The surface covered by this 78-residue minibinder lies near the N-terminus of HI_0293, a probable heavy metal-dependent transcriptional regulator from Haemophilus influenzae. It consists of short helices and two strands joined by a loop.

Target sequence: MNISEAAKLVGLSTKQIRDYEKMGLIKPAVRSLSGYRNYGESDLERLHFIRHSRNVGFSLHQIAQLLALQDNPKRSCREVKVLTAQHIATLNQQIEQLQKMVQKLQHWHDSCQGNDNPECLILNGLNG

Starting binder sequence: GLTAEEEAALAEDRAEFRDVLDELDDEEAEEFLSDHISYQRAYVRREGSAVARAFLEFMEREERRHRRDVRRRARRRQ

Modelled complex:
């Protein structure tokens, strides 16, 4: 099937599929006589895996590691669990950083009188 | 000249390329054209086939058409 059909079936853009090929996350597409890309069933399965992994926040580097584990018939669930635990730790660190950003903005917001003065504690904090 | 098989393959590939391009917005189409043209230029350098060159020429023509269409739509919004 062509790239447009593949994109529709897996819920990705054609740009995303091309980018994943450039990055080596999927194998180079089979080419027609003129060089045009053709996607098979195994390509679609791999694209679905990449999409789902992105949806839970895995980086492209982590997805490459997950794909290597998927491709290895001797893999253990322990190896995947280690990767997942590392990712959960990364996500928790991001939650903490976002919480710190909220606290800083909340402090400036709560300190602002909401009056007509040109002096603004929120803007002063952002200039900071 | 191209063989009958090569002509048929080229015609099918041109039609599919146009169909994909027509479904994309302007930014997506620009990236699609840039990516495919870049790859096809490298492919033509490696393989050198007449059918590969003909497909590259088609893509470059589609890129020029796309750029004209984008400029035309932008003027209509003014």

Nothing here is measured: all structures and outcomes are computed predictions. Each candidate mutates the incumbent, the best binder so far. The starting design cannot be placed on the target with confidence.

## Candidate 1

Should threonine in place of Ala9, in the binder's first helix, be considered a downgrade?

Prediction: No, a slight upgrade, and Thr9 is carried forward. Threonine adds a hydroxyl and a methyl group, but neither design docks reliably enough to show what they contribute.

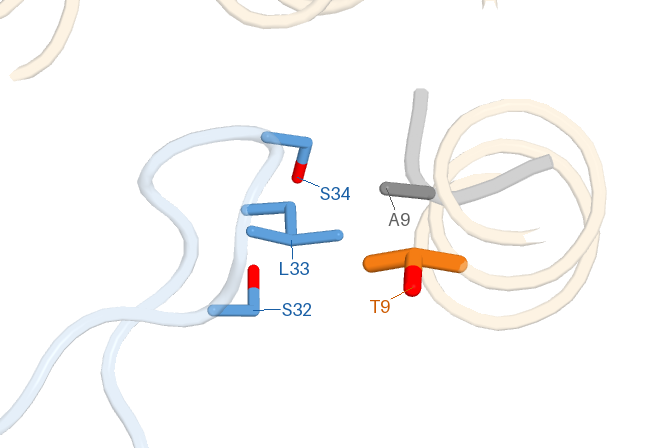
Threonine (new, orange) in place of Ala9 (old, gray), with target Ser32, Leu33 and Ser34 in blue. These views use one predicted model apiece and draw its polar contacts as dashes; a bond that most other predictions lack is treated as absent in the text.

## Candidate 2

What is the expected effect of tryptophan in place of Thr9 and leucine in place of the loop residue Ser49?

Prediction: Diminished binding. Two small polar side chains become larger and hydrophobic. With no dependable pose, the loss cannot be traced to either.

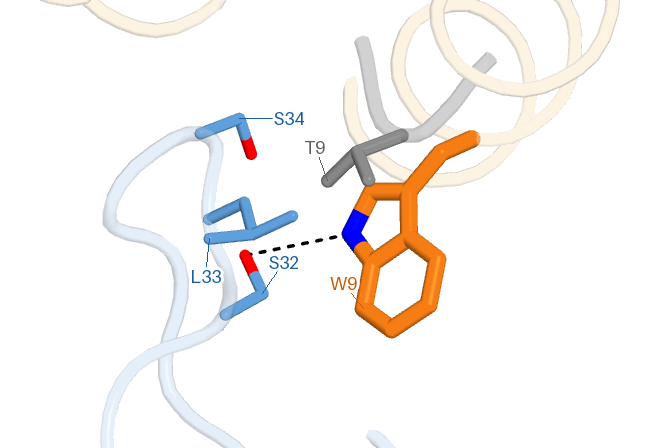
Tryptophan in place of Thr9, with target Ser32, Leu33 and Ser34.

## Candidate 3

With tyrosine in place of Asp13 and tryptophan in place of Tyr39, how does the binder compare with the incumbent?

Prediction: It binds worse. The first helix loses a negative charge and both it and the second gain aromatic bulk, but the placement is too uncertain to say which matters.

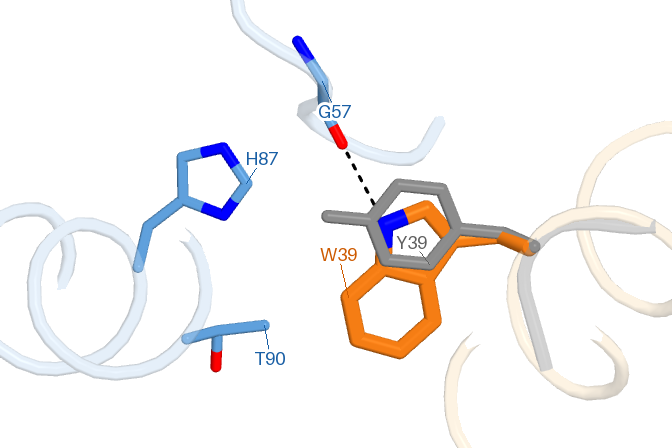
Tryptophan in place of Tyr39, with target Gly57, His87 and Thr90, the old binder overlaid on the new pose.

## Candidate 4

Do asparagine in place of Gln40 and serine in place of Val51 reduce the binder's hold?

Prediction: No, the hold is about the same, and the incumbent stays. An amide side chain shortens in the second helix and a hydrophobic position turns polar in the third, with no trustworthy contacts to compare.

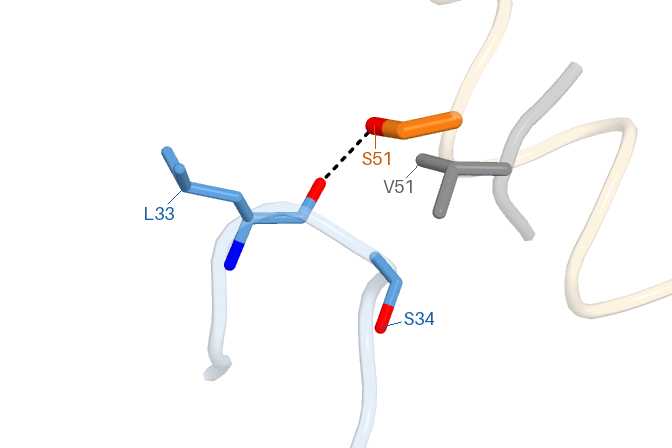
Serine in place of Val51, with target Leu33 and Ser34.

## Candidate 5

Does isoleucine in place of Tyr43, in the second helix, represent an improvement?

Prediction: No, a regression. The aromatic ring or its hydroxyl may supply something a branched aliphatic chain cannot, though neither pose is secure enough to confirm this.

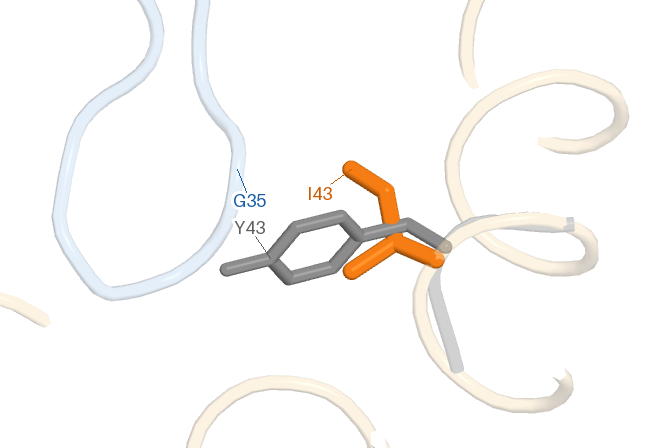
Isoleucine in place of Tyr43, with target Gly35, the old binder overlaid on the new pose.

## Candidate 6

What is the expected outcome of tryptophan in place of Glu31, in the second helix?

Prediction: Probably unchanged binding, so Glu31 stays. Exchanging a carboxylate for a large ring is chemically drastic, and the uncertain docking leaves this indifference unexplained.

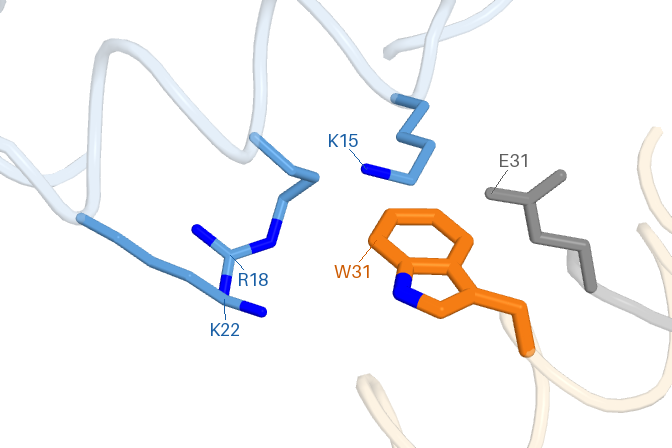
Tryptophan in place of Glu31, with target Lys15, Arg18 and Lys22.

## Candidate 7

Is leucine in place of Val20, in the first helix, a downgrade from the incumbent?

Prediction: Yes, a downgrade. Both residues are hydrophobic, which suggests that leucine's length or shape is the difficulty, although no reliable contacts support this.

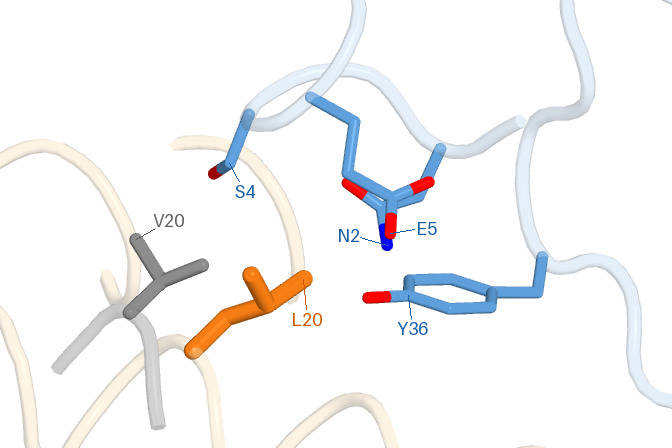
Leucine in place of Val20, with target Asn2, Ser4, Glu5 and Tyr36.

## Candidate 8

What effect is expected from tyrosine in place of Ser49 and histidine in place of Ala52?

Prediction: Essentially none, and neither is kept. The binder's loop and third helix appear to tolerate this pair of rings, at least while its position on the target is unsettled.

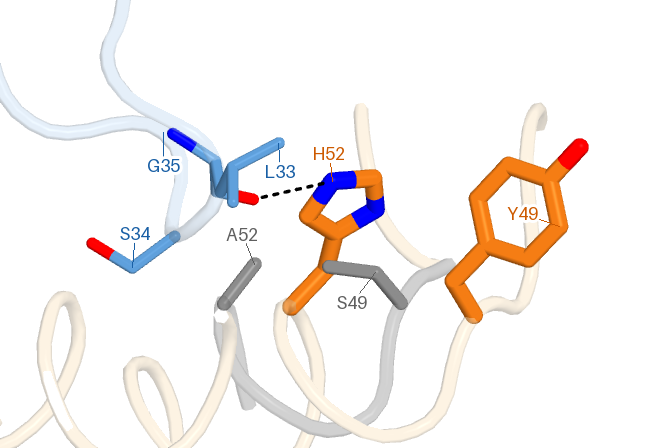
Histidine in place of Ala52 and tyrosine in place of Ser49, with target Leu33, Ser34 and Gly35.

## Candidate 9

Given glutamine in place of Asp13 and leucine in place of Glu16, how does binding compare with the incumbent's?

Prediction: It is worse. The first helix loses two negative charges, which might matter against a surface bearing lysines and arginines. The poses are doubtful, and the two effects cannot be separated.

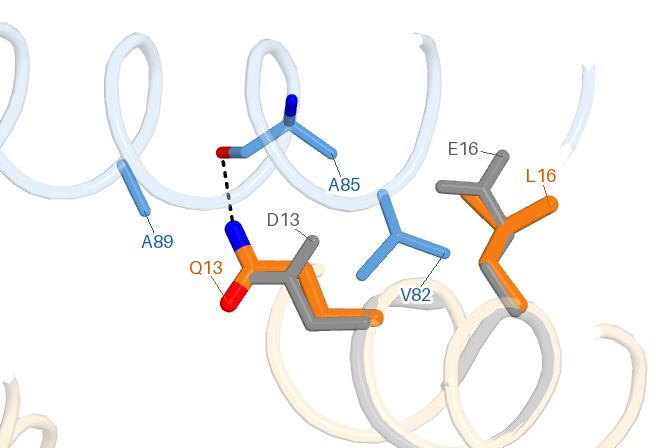
Glutamine in place of Asp13 and leucine in place of Glu16, with target Val82, Ala85 and Ala89, the old binder overlaid on the new pose.

## Candidate 10

Does methionine in place of Asp13 loosen the binder's hold?

Prediction: Yes, the hold is reduced. Docking remains uncertain, but this mutation isolates position 13. Every candidate lacking the aspartate fares worse, suggesting that a short carboxylate is useful here.

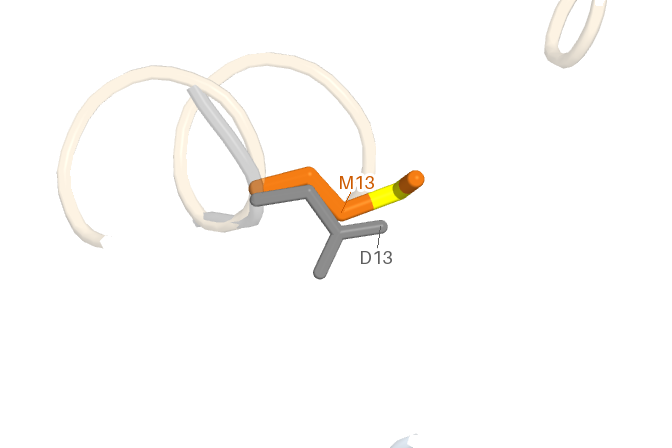
Methionine in place of Asp13, the old binder overlaid on the new pose, with no target residue near enough to draw.

## Candidate 11

Is phenylalanine in place of Tyr39 an improvement?

Prediction: No, binding is neither better nor worse, and the incumbent stands. Only a hydroxyl is removed, so it seems to contribute little in this poorly defined complex.

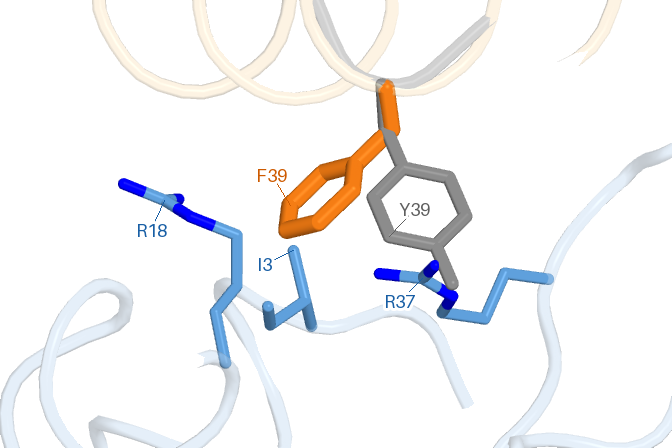
Phenylalanine in place of Tyr39, with target Ile3, Arg18 and Arg37, the old binder overlaid on the new pose.

## Candidate 12

What outcome is expected from glutamine in place of Phe17 and glutamate in place of Tyr39?

Prediction: Probably slightly improved binding, and both mutations are carried forward. The binder now settles into a credible pose. On its second helix, Glu39 lies against target Arg18 and Arg37 and forms salt bridges with both, while Gln17 on the first helix just grazes target Tyr36. Charge pairing is a plausible reason for the gain, but the credit belongs to the two mutations together.

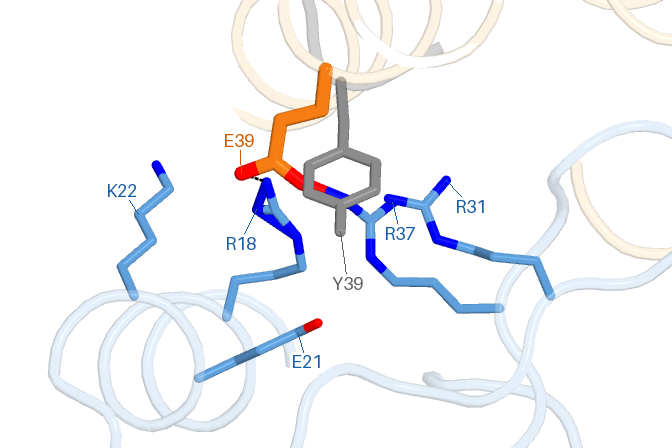
Glutamate in place of Tyr39, with target Arg18, Glu21, Lys22, Arg31 and Arg37.

## Candidate 13

Should tyrosine in place of Val20 count as a downgrade?

Prediction: Yes, a downgrade. Val20 rests against target Ser4, whereas the tyrosine variant can no longer be placed reliably. Since leucine also loses here, the space probably suits a compact side chain.

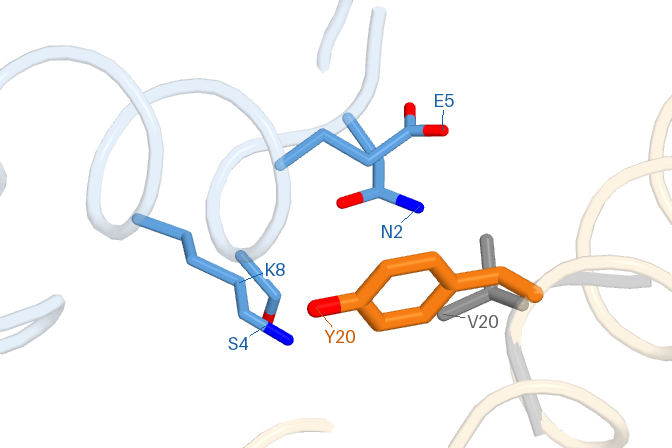
Tyrosine in place of Val20, with target Asn2, Ser4, Glu5 and Lys8, the old binder overlaid on the new pose.

## Candidate 14

What is the expected effect of isoleucine in place of the binder's Glu5 and leucine in place of Gln40?

Prediction: Diminished binding. In the incumbent, Glu5 on the first helix leans on target Leu33, and Gln40 hydrogen-bonds to the backbone of target Ser34. The candidate has no dependable pose. Leucine's side chain cannot make that bond, which may explain the loss, though either mutation could be responsible.

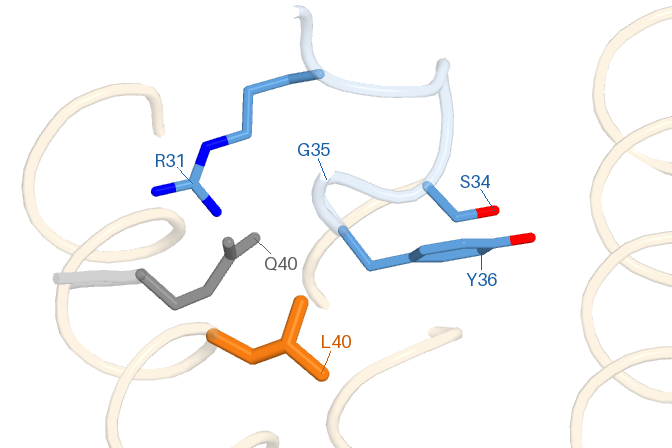
Leucine in place of Gln40, with target Arg31, Ser34, Gly35 and Tyr36.

## Candidate 15

With serine in place of Glu16, in the first helix, how does the binder compare with the incumbent?

Prediction: It binds far better and becomes the incumbent. Glu16 simply rests against target Tyr36. Ser16 keeps that contact and adds hydrogen bonds to target Asn2 and Tyr36. Nearby, binder Gln17 gains packing and a backbone hydrogen bond with Tyr36, and binder Val20 meets Asn2. The short hydroxyl side chain probably lets the helix sit closer, engaging its neighbours too.

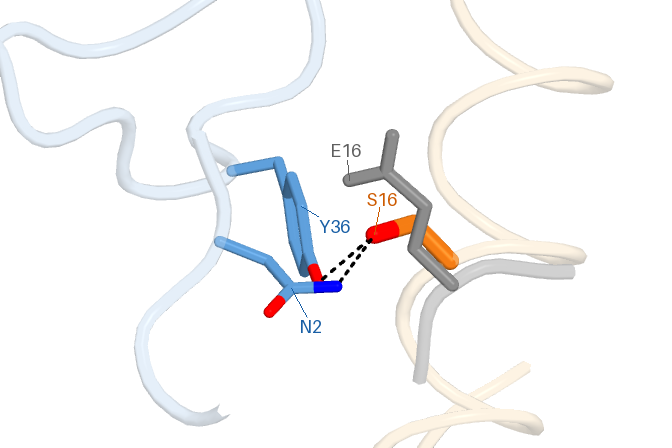
Serine in place of Glu16, with target Asn2 and Tyr36.

## Candidate 16

Does valine in place of Ser49 reduce the hold on the target?

Prediction: Yes, the hold is reduced. Either loop residue only brushes target Leu33. Elsewhere, binder Ser16 loses its hydrogen bonds to target Asn2 and Tyr36, and Gln17 loses its backbone bond to Tyr36. New contacts from binder Ser16, His36 and Glu39 to target Asn2, Arg37 and Arg31, respectively, apparently fail to compensate. Tyrosine is tolerated here in candidate 8, so valine's branching near the backbone, more than its size, may be shifting the binder.

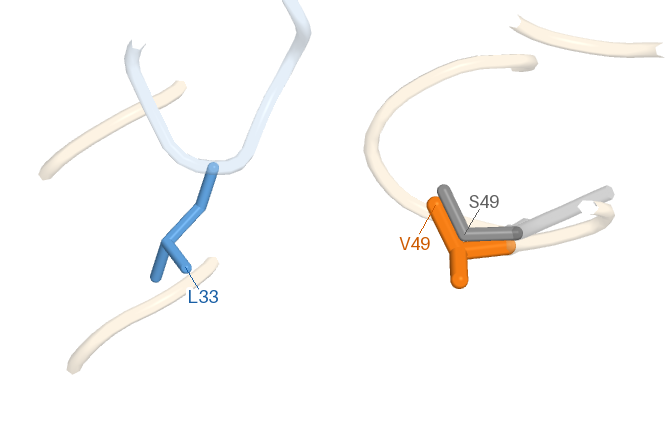
Valine in place of Ser49, with target Leu33.

## Candidate 17

Does glutamine in place of Glu39 improve binding?

Prediction: No, it is a slight regression. Packing and a salt bridge with target Arg37 give way to a hydrogen bond. Binder Glu31 and Phe32 gain contacts with target Arg18 but lose their packing against Lys15 and Ile3, respectively, and binder Val20 leaves target Ser4. Glutamine is similar in size but neutral, so the charge appears modestly helpful.

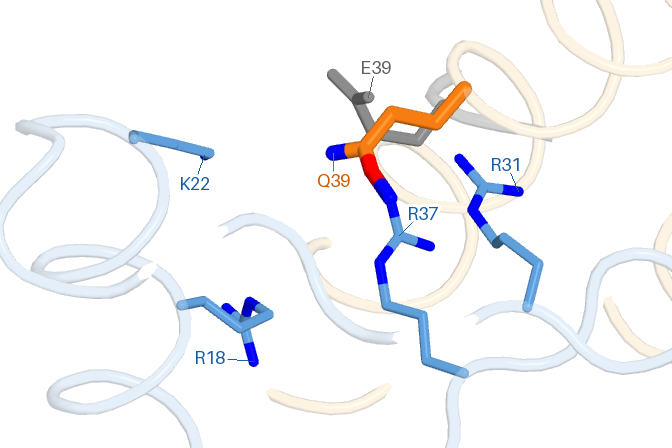
Glutamine in place of Glu39, with target Arg18, Lys22, Arg31 and Arg37.

## Candidate 18

What is the expected outcome of leucine in place of Ala52, in the third helix?

Prediction: Probably unchanged binding, so Ala52 stays. Alanine skims target Leu33 and Ser34, while leucine presses against Ser34. Binder Glu39 gains salt bridges to target Arg18 and Arg31 but loses packing against Arg37, and binder Arg46 no longer sits near the like-charged Arg31. These mostly favorable changes do not explain the level result.

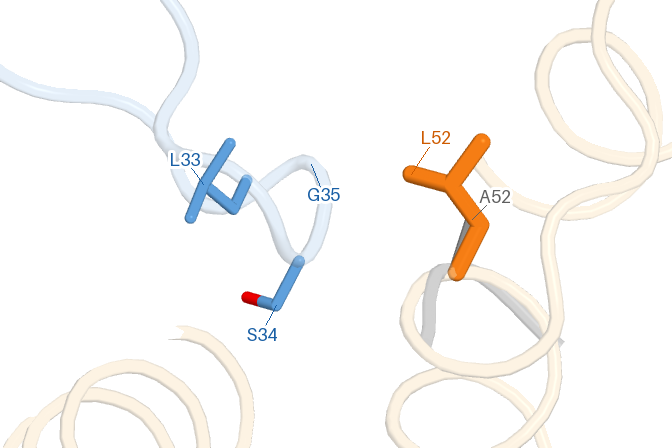
Leucine in place of Ala52, with target Leu33, Ser34 and Gly35.

## What the target favors

The best design is candidate 15, which carries Thr9, Ser16, Gln17 and Glu39. It is predicted to bind far better than the starting design, with moderate confidence in its interface.

Final binder sequence: GLTAEEEATLAEDRASQRDVLDELDDEEAEEFLSDHISEQRAYVRREGSAVARAFLEFMEREERRHRRDVRRRARRRQ

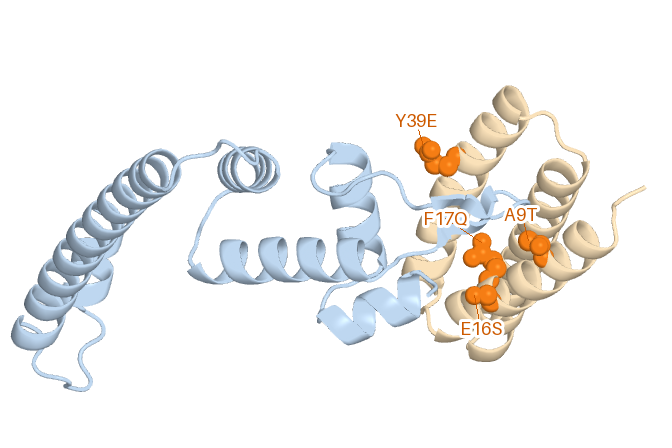
The final complex, with the target pale blue, the binder pale orange and side chains that differ from the start as orange spheres.

The predictions favor a first helix that fits closely around target Tyr36, using Asp13, Ser16 and Gln17. A small hydrogen-bonding residue at position 16 gives the largest gain. Position 13 favors aspartate, which hydrogen-bonds to target Ser32 and Ser34. Compact side chains suit the flanks, with Thr9 against target Leu33 and Val20 against target Asn2, Ile3 and Ser4.

On the second helix, the modelled interface pairs acids with the target's basic residues: Glu31 with Lys15, Asp35 with Arg18 and Lys22, and Glu39 with Arg37. Of these, only position 39 shows a benefit from its charge in a single mutation. The predictions also favor keeping an aromatic Tyr43 against target Arg31 and Gly35 and, less certainly, the amide of Gln40 at the Ser34 backbone. From the third helix, Val51 and Phe55 cover the target's loop and Tyr36.

The changes to avoid, on these predictions, are larger residues at binder position 20, replacement of Asp13, isoleucine at 43 and valine at 49. No candidate that adds hydrophobic bulk improves predicted binding, which points to close fit and well-placed polar groups as what this surface rewards.